# Substitutions in a nanobody against an Hpt domain-containing protein

The target is an Hpt domain-containing protein from unclassified Maricaulis, possibly one domain of a longer chain.

Target sequence: MSDWTDKPEMDRTTIGVLRTAIGDVAFTEMRGKFVEDLQNLHQRYGEAVASGDTQAQRETAHALKGAAANIGLQKLAALAACLETETDLDAARAEMSSVFQSAISALEMDTA

Starting binder, a nanobody (VHH) numbered sequentially along its chain: QVQLQESGGGLVQAGGSLRLSCAASGRTSSRIIEGWFRQAPGKEREFVAAINWSDGSTNYADSVKGRFTISRDNAKNTVYLQMNSLKPEDTAVYYCAAVAYDAGGLLYFYWGQGTQVTVSS

A model of the two together, with the target as the first chain:
Amino acid sequence: MSDWTDKPEMDRTTIGVLRTAIGDVAFTEMRGKFVEDLQNLHQRYGEAVASGDTQAQRETAHALKGAAANIGLQKLAALAACLETETDLDAARAEMSSVFQSAISALEMDTA
Amino acid sequence: QVQLQESGGGLVQAGGSLRLSCAASGRTSSRIIEGWFRQAPGKEREFVAAINWSDGSTNYADSVKGRFTISRDNAKNTVYLQMNSLKPEDTAVYYCAAVAYDAGGLLYFYWGQGTQVTVSS
Repeated sequence: MSDWTDKPEMDRTTIGVLRTAIGDVAFTEMRGKFVEDLQNLHQRYGEAVASGDTQAQRETAHALKGAAANIGLQKLAALAACLETETDLDAARAEMSSVFQSAISALEMDTA
Repeated sequence: QVQLQESGGGLVQAGGSLRLSCAASGRTSSRIIEGWFRQAPGKEREFVAAINWSDGSTNYADSVKGRFTISRDNAKNTVYLQMNSLKPEDTAVYYCAAVAYDAGGLLYFYWGQGTQVTVSS
């Protein structure tokens, strides 16, 4: 079965400690930058697939895996790892948009 | 792309002082926020202090206000934590952390390896 299917959406430890450290206003701005970076990587991966550039596919998948893991997006990181290693690739690509949207929604969720 | 190395930990008696250092290395990143966190055995990692590079503002956990001071030396790429009036409950592994851009322009959260602080009664 696919490695990301049963992974939790998000581990909020890193984001939670960051919000405590810098306060809600600065955190909202920084969270926006994390979202922007993930969106740019998602777009770049799609462009690499469309152009048949397999090196760019691996590089952007690697960057997406690292960026997602760094902020605790466990399911997205696991899916991106499969994109990078080309494991279950058809399934990973087919689910990428929905897993990505759920990850962004989780990251943007306001939690007290 | 940013490596953080803590130093200055050790054993100290209650009421004593220590100064922790966090030296940053790597070249191509812009640091936005740097700070200190700590984790005692069996406890969750908790915020201690942070400094915002853009305006120099600082923030502290309530448990350390008035006792700990965060500061920076831009020329040495180093952030310090001056810990005064230490208490046994300050015993923990202290981690330096930063939010910074990597060489590809991505924003990352970086952690150091940690340095042990032990405050004896």

Everything said here about binding is inferred by computation; none of it has been observed in an experiment.

1. The first candidate carries Y108R, in CDR3 of the binder. It is predicted to be damaging, so the starting design remains the parent. In the parent, the binder's Tyr108 lies against the target's Gly66, Ala67 and Asn70, and its side chain hydrogen-bonds to the backbone of Ala67. The model finds no dependable placement for the arginine version, so its new contacts can't be read. A likely reason is that a charged, flexible chain is a poor replacement for an aromatic ring against small residues such as glycine and alanine.

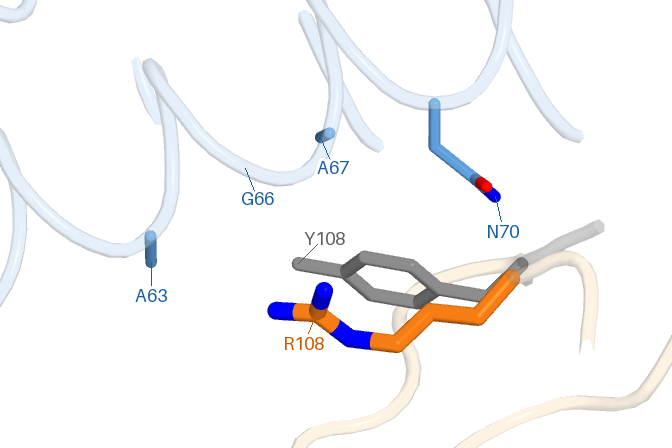
Close-up of Y108R, with the binder's old side chain in gray, the new one in orange and the target's Ala63, Gly66, Ala67 and Asn70 in blue. Here and below, any dashes link polar atoms that lie close in one sampled model; the description keeps to bonds found in a majority of the models.

2. Next is L106F, also in CDR3. This substitution brings a predicted loss, and the parent is unchanged. The binder's Leu106 packs against Asp37 and Leu41 of the target, where its greasy side chain suits Leu41 in particular. What phenylalanine does instead is unclear, because the modelled complex is not well defined. One inference is that the bulkier aromatic ring is not easily accommodated in this parent, even though it is just as hydrophobic in character.

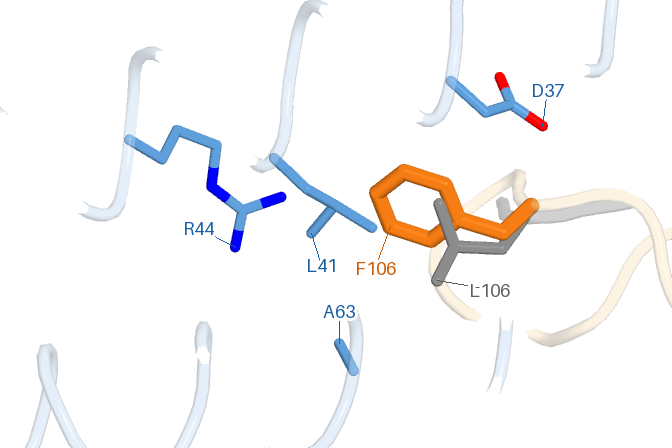
Close-up of L106F beside the target's Asp37, Leu41, Arg44 and Ala63.

3. The same binder position is now cut down with L106A. The candidate is predicted to be worse than the parent, which stays in place. Leucine's contacts with the target's Asp37 and Leu41 are the ones at stake, and the model gives no trustworthy picture of what replaces them. Alanine is still nonpolar but much smaller, so the probable cost is lost hydrophobic surface next to Leu41.

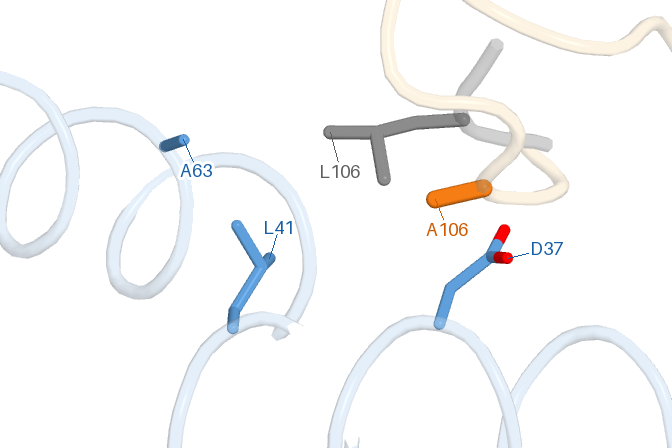
Close-up of L106A, laid onto the earlier design's pose, with the target's Asp37, Leu41 and Ala63.

4. Back at position 108 of the binder, the substitution is Y108I. It is predicted to be damaging, and the parent carries on as before. Tyr108 combines packing on the target's Gly66, Ala67 and Asn70 with a side-chain hydrogen bond to Ala67's backbone. Isoleucine can offer hydrophobic contact, but it has no polar group to make that bond and no aromatic ring. That probably accounts for the loss, although the variant's own placement is too uncertain to show it directly.

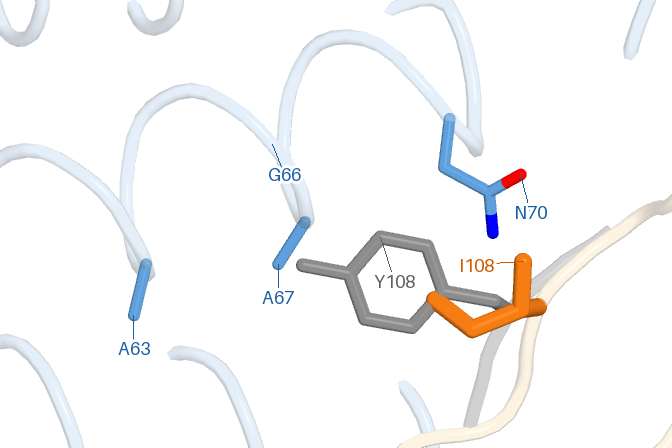
Close-up of Y108I with the target's Ala63, Gly66, Ala67 and Asn70.

5. This candidate moves to CDR2 with N59L. A predicted loss follows, so the substitution is dropped. In the parent, the side chain of the binder's Asn59 hydrogen-bonds to the backbone of the target's Ala21. Leucine's side chain is purely hydrocarbon and cannot make a hydrogen bond, which is the simplest explanation for the result. The model does not place the variant reliably enough to say whether leucine finds any compensating contact.

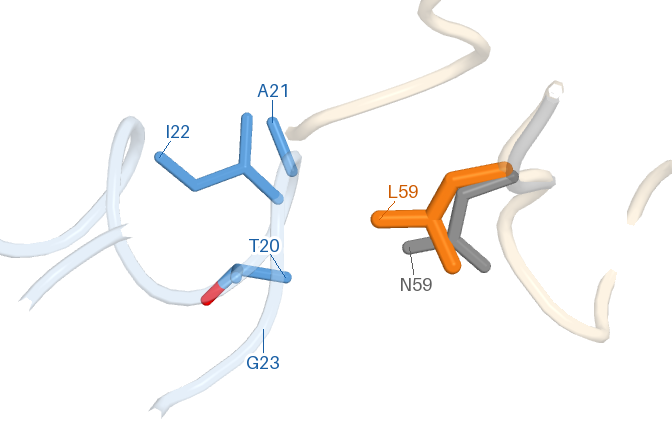
Close-up of N59L, laid onto the earlier design's pose, with the target's Thr20, Ala21, Ile22 and Gly23.

6. Y108T keeps a hydroxyl group at position 108 of the binder but removes the ring. The prediction is again unfavorable, and the parent keeps its tyrosine. The contacts being put at risk are those with the target's Gly66, Ala67 and Asn70. Threonine could in principle still hydrogen-bond, yet it is far smaller than tyrosine, so the missing aromatic surface is the likelier problem. No reliable set of new contacts is available to test that idea.

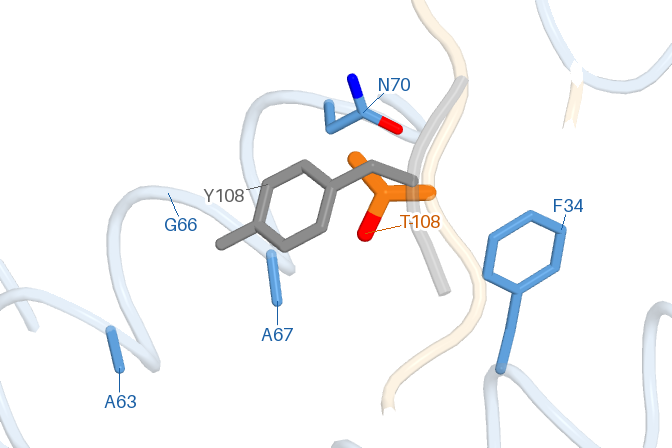
Close-up of Y108T, laid onto the earlier design's pose, with the target's Phe34, Ala63, Gly66, Ala67 and Asn70.

7. F109V changes the neighboring CDR3 residue. It is predicted to be damaging, and the binder's Phe109 is retained. That phenylalanine packs on the target's Thr14 and Leu18, while its backbone hydrogen-bonds to Asn70. Valine is also hydrophobic but much smaller, so it probably fills less of the space beside the target. Because the variant's pose is poorly defined, it is not known whether the backbone bond survives.

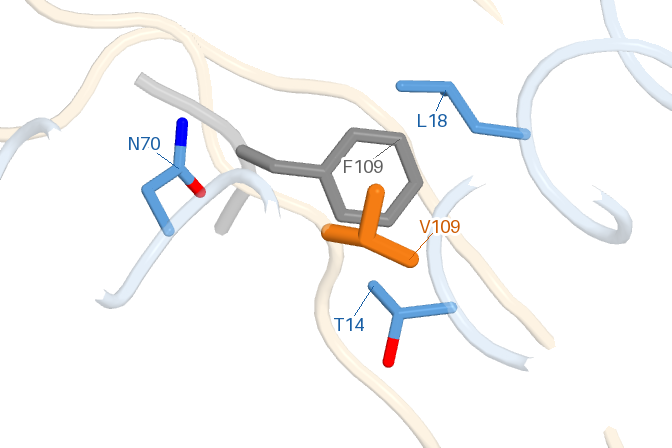
Close-up of F109V with the target's Thr14, Leu18 and Asn70.

8. Two CDR3 substitutions arrive together here, V99T and G105S. The pair is predicted to be worse than the parent, and neither is kept. Val99 of the binder packs on the target's Met30, while Gly105 makes only slight contact with Lys33 and Asp37. Threonine is close to valine in size but more polar, which may suit Met30 less well. Still, the two changes were never separated, so the loss can't be assigned to either, and the model leaves the new contacts unresolved.

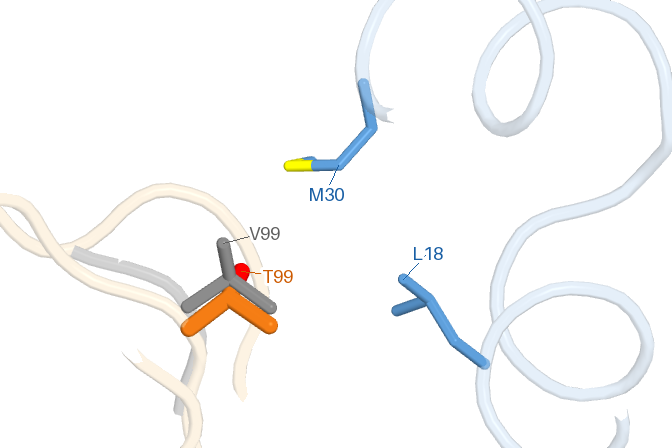
Close-up of V99T with the target's Leu18 and Met30.

9. Y101F removes a single hydroxyl group from CDR3. Even this small change is predicted to be damaging, and the parent stands. The binder's Tyr101 packs against the target's Lys33. Phenylalanine keeps the ring, so the hydroxyl seems to matter, perhaps because it adds polar character close to a charged lysine. The listed contacts show no hydrogen bond from this side chain, and the variant has no well-defined pose, so that reading is tentative.

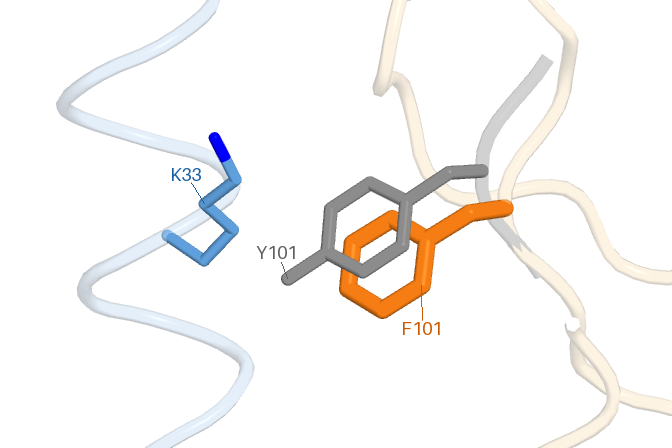
Close-up of Y101F with the target's Lys33.

10. Position 108 of the binder is tested with a second positive charge, Y108K. The outcome is a predicted loss, and Tyr108 stays. Lysine would have to stand in for a ring that packs on the target's Gly66, Ala67 and Asn70 and for a side-chain hydrogen bond to the backbone of Ala67. Like arginine, it is charged and lacks an aromatic face, which probably makes it a poor match for this surface. Its actual contacts remain undetermined.

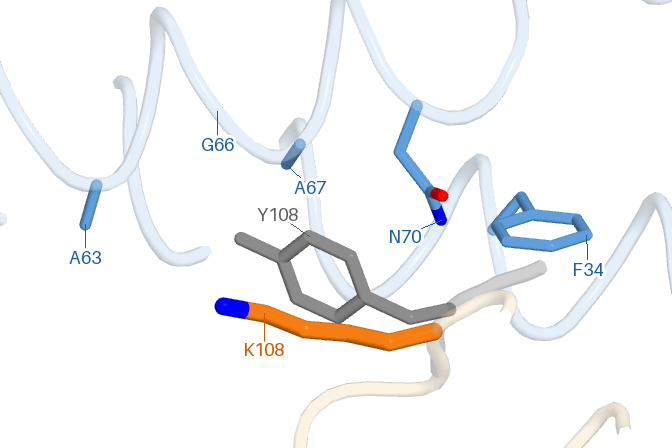
Close-up of Y108K with the target's Phe34, Ala63, Gly66, Ala67 and Asn70.

11. Y101L replaces the CDR3 tyrosine with an aliphatic side chain. It is predicted to be damaging, so the parent still has Tyr101. The residue concerned is again the target's Lys33, against which the tyrosine packs. Leucine has neither the ring nor the hydroxyl, and losing both plausibly makes it a weaker partner for a charged side chain. The model cannot say with any assurance where the leucine goes.

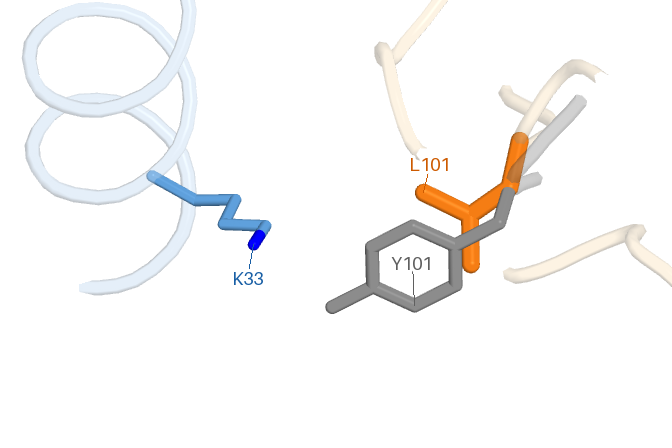
Close-up of Y101L with the target's Lys33.

12. This candidate carries F109I in CDR3. It is predicted to be strongly advantageous, and it becomes the new parent. The binder's Phe109 had packed on the target's Thr14 and Leu18; Ile109 packs on Phe34 instead, and the backbone hydrogen bond to Asn70 is kept. Tyr108 gives up its packing on Ala67. A branched aliphatic side chain, smaller than phenylalanine but larger than valine, may simply be the better size here, though the contact list alone would not predict so large a gain.

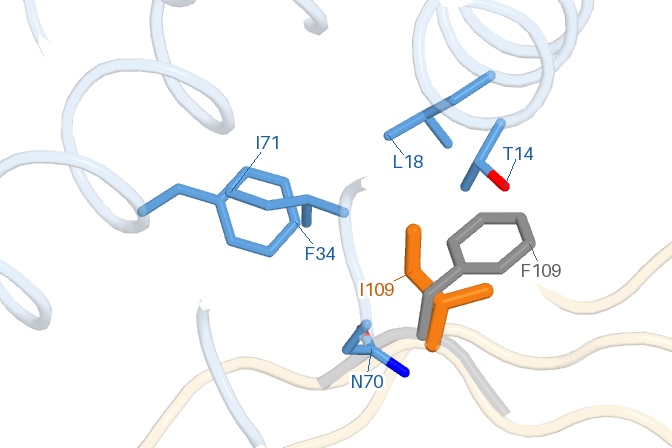
Close-up of F109I with the target's Thr14, Leu18, Phe34, Asn70 and Ile71.

13. N59T in CDR2 and Y101E in CDR3 are made together on the new parent. The result is a large predicted loss, and both are discarded. Thr59 only grazes the target's Ala21, where the side chain of Asn59 had hydrogen-bonded to the backbone. Glu101 touches Lys33 slightly, as Tyr101 already does in this parent, so the opposite charge brings no visible extra contact. Elsewhere, the binder's Gly105 gains a backbone hydrogen bond to Lys33 and Tyr108 packs on Ala67. The lost asparagine bond may contribute, but the pair can't be split.

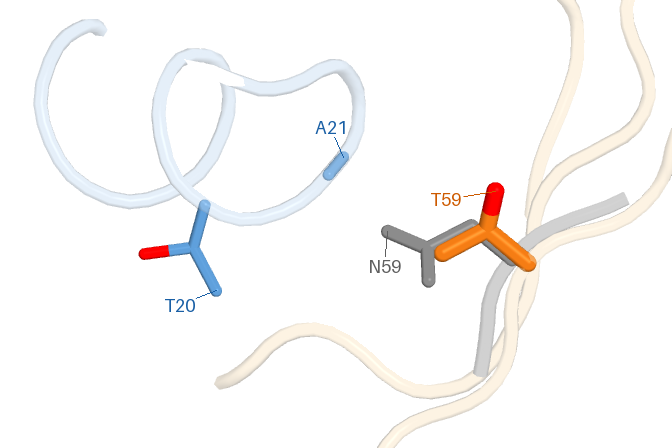
Close-up of N59T with the target's Thr20 and Ala21.

14. L106F returns, now in the parent that carries Ile109. It is predicted to be strongly damaging, and Leu106 stays. This time the model does place the side chain: Phe106 packs on the target's Asp37 and Leu41, exactly the residues leucine had touched. The binder's Ile32 also gains packing on Met30. Nothing in these contacts explains the loss, so any cost of fitting the larger ring is not visible here.

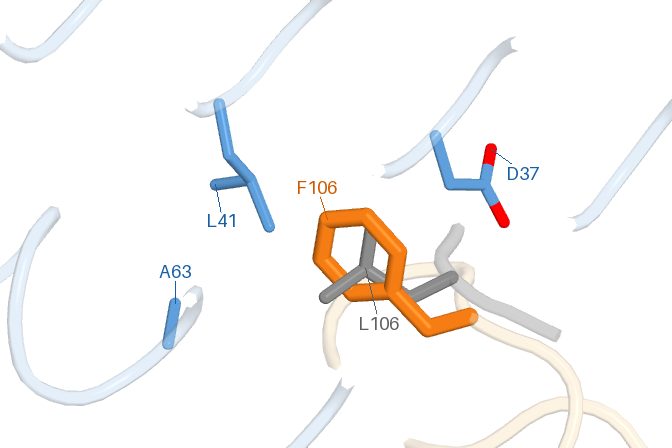
Close-up of L106F in the Ile109 parent, with the target's Asp37, Leu41 and Ala63.

15. This candidate combines I33Y in CDR1 with L106F in CDR3. The pair is predicted to be advantageous, a plain gain, and both substitutions are carried forward. The binder's Ile33 packed on the target's Ile22; Tyr33 packs on Ile22 and Met30. Phe106 keeps the contacts with Asp37 and Leu41, while Ile32 gains Met30 and Tyr108 gains Ala67. Since L106F alone is unfavorable in the same parent, the tyrosine appears to make the difference, possibly through its larger aromatic surface. I33Y has not been tried by itself, so its separate effect is unknown.

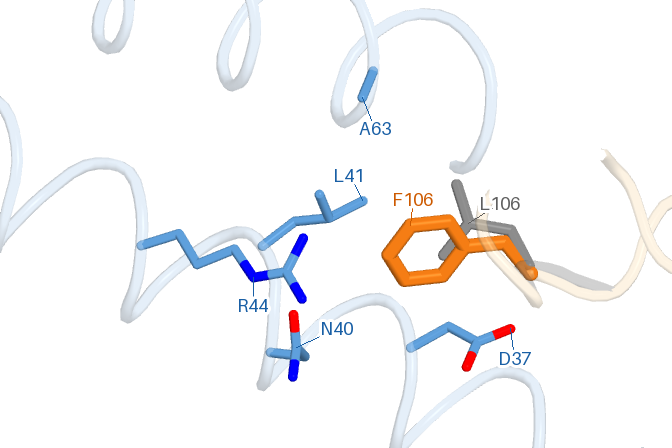
Close-up of L106F, from the candidate that also carries I33Y, with the target's Asp37, Asn40, Leu41, Arg44 and Ala63.

16. V99L lengthens a hydrophobic side chain in CDR3. A further predicted gain, again a plain one, makes this the parent. Both the old valine and the new leucine pack on the target's Met30. The binder's Ile32 and Tyr33 no longer pack on Met30, and Tyr108 loses Gly66. By count the contacts shrink, so they don't account for the improvement; leucine's greater hydrophobic surface against Met30 is a reasonable guess.

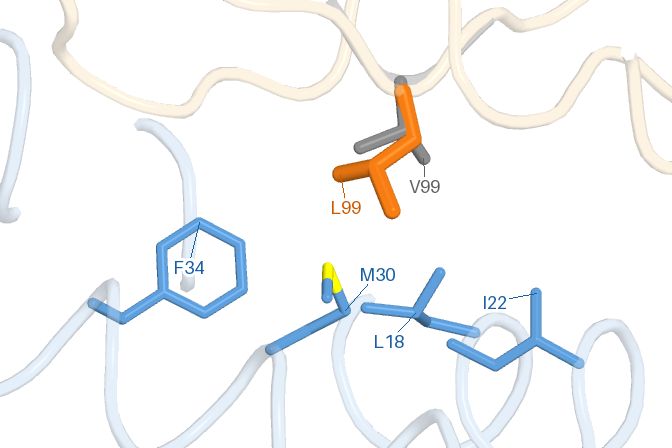
Close-up of V99L with the target's Leu18, Ile22, Met30 and Phe34.

17. The same binder position is given a charge with L99K. The substitution is predicted to be strongly damaging, and Leu99 remains. Leucine's partner is the target's Met30, a nonpolar side chain. Lysine carries a positive charge that is costly to bury among hydrophobic neighbors, which fits the size of the loss. The model offers no settled placement for it.

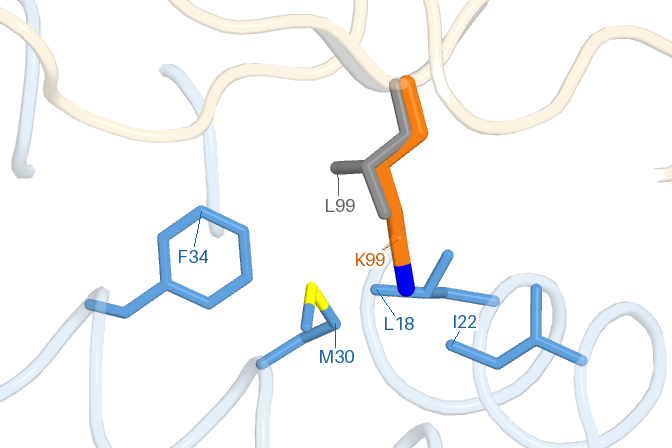
Close-up of L99K, laid onto the earlier design's pose, with the target's Leu18, Ile22, Met30 and Phe34.

18. L107M swaps one hydrophobic CDR3 residue for another. Despite its mild appearance, it brings a large predicted loss, and the parent is unchanged. The binder's Leu107 packs on the target's Met30, Lys33 and Phe34, and its backbone hydrogen-bonds to Asp37. Met107 shows every one of these contacts too. The contacts therefore don't explain the result; methionine's greater flexibility is one possible factor, no more than that.

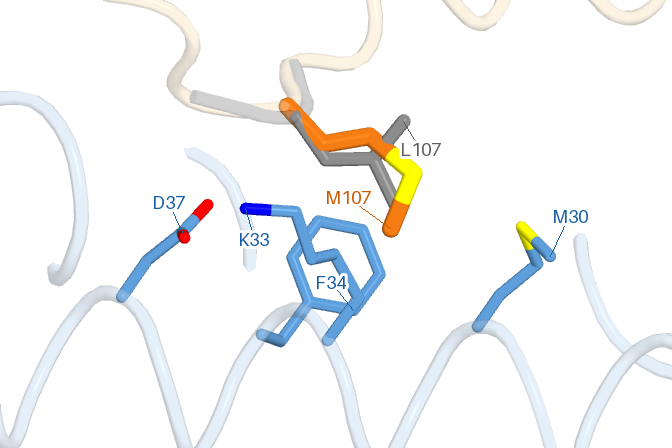
Close-up of L107M with the target's Met30, Lys33, Phe34 and Asp37.

19. I109W puts a large aromatic residue at position 109 of the binder. It is predicted to be strongly damaging, and Ile109 is kept. The isoleucine packs on the target's Phe34, whereas Trp109 packs on Leu18 and Ile22. The backbone hydrogen bond to Asn70 is present in both. Tryptophan is probably too bulky to keep the contact with Phe34, and its new hydrophobic partners do not make up for that in the prediction.

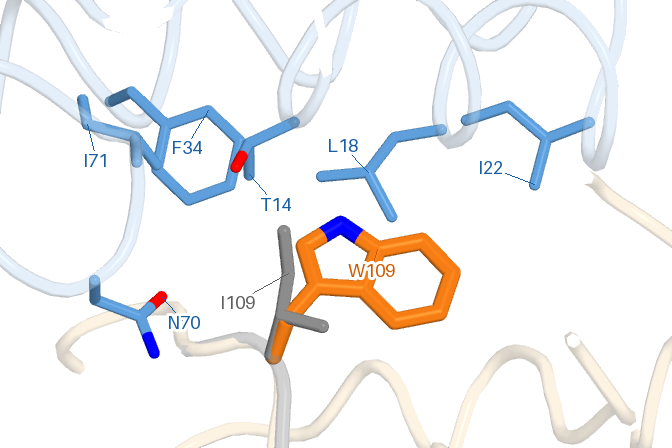
Close-up of I109W with the target's Thr14, Leu18, Ile22, Phe34, Asn70 and Ile71.

The best design overall is the parent left standing after candidate 19. It differs from the starting binder by I33Y, V99L, L106F and F109I, and is predicted to be a large improvement on it, with a well-defined modelled interface.

Final design: QVQLQESGGGLVQAGGSLRLSCAASGRTSSRIYEGWFRQAPGKEREFVAAINWSDGSTNYADSVKGRFTISRDNAKNTVYLQMNSLKPEDTAVYYCAALAYDAGGFLYIYWGQGTQVTVSS

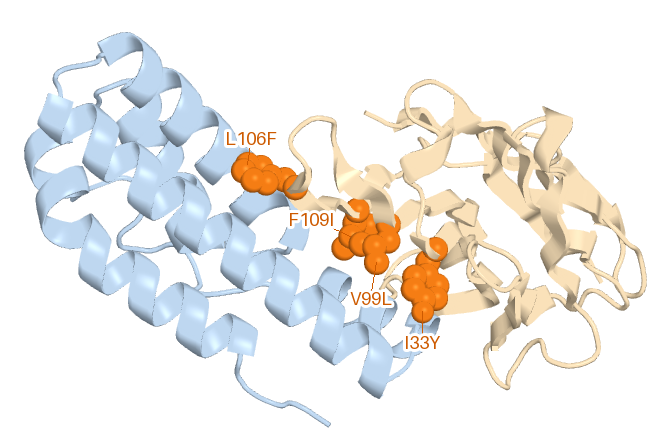
The whole final complex, with the target in pale blue, the binder in pale orange and the side chains that differ from the start as orange spheres.

So what does this target want from a binder? The predictions favor a mostly hydrophobic CDR3 with a few well-placed polar contacts. At position 109, isoleucine against the target's Phe34 is preferred; phenylalanine, valine and tryptophan all do worse, which points to an aliphatic side chain of intermediate size. At 99, leucine against Met30 is better than valine, and lysine should be avoided. Threonine there was tried only alongside G105S, so its own effect is open. At 107, keep leucine, which packs on Met30, Lys33 and Phe34: even methionine is predicted to cost a lot, for reasons the contacts don't reveal.

Position 106 depends on its surroundings. Phenylalanine, which packs on Asp37, Asn40 and Leu41 in the final model, is favored only together with Tyr33, and alone it loses in both parents tested. Alanine also loses. Tyr33 itself packs on Ile22 and Ala26 in the final design, but its benefit is known only as part of that pair.

Two CDR3 tyrosines are best left alone. Tyr108 supplies aromatic surface against Ala67 and Asn70, and arginine, lysine, isoleucine and threonine were all unfavorable in the starting design. Tyr101 sits against Lys33, where phenylalanine and leucine both fall short, so the ring and the hydroxyl both seem useful. In CDR2, keep Asn59, whose side chain hydrogen-bonds to the backbone of Thr20 and Ala21 in the final model; leucine loses there, and threonine failed in a pair that can't be separated. The framework residues Phe37, Phe47 and Trp111 add hydrophobic packing around Val17, Thr20 and Ala21, but none was varied, so their importance is an inference from the model alone.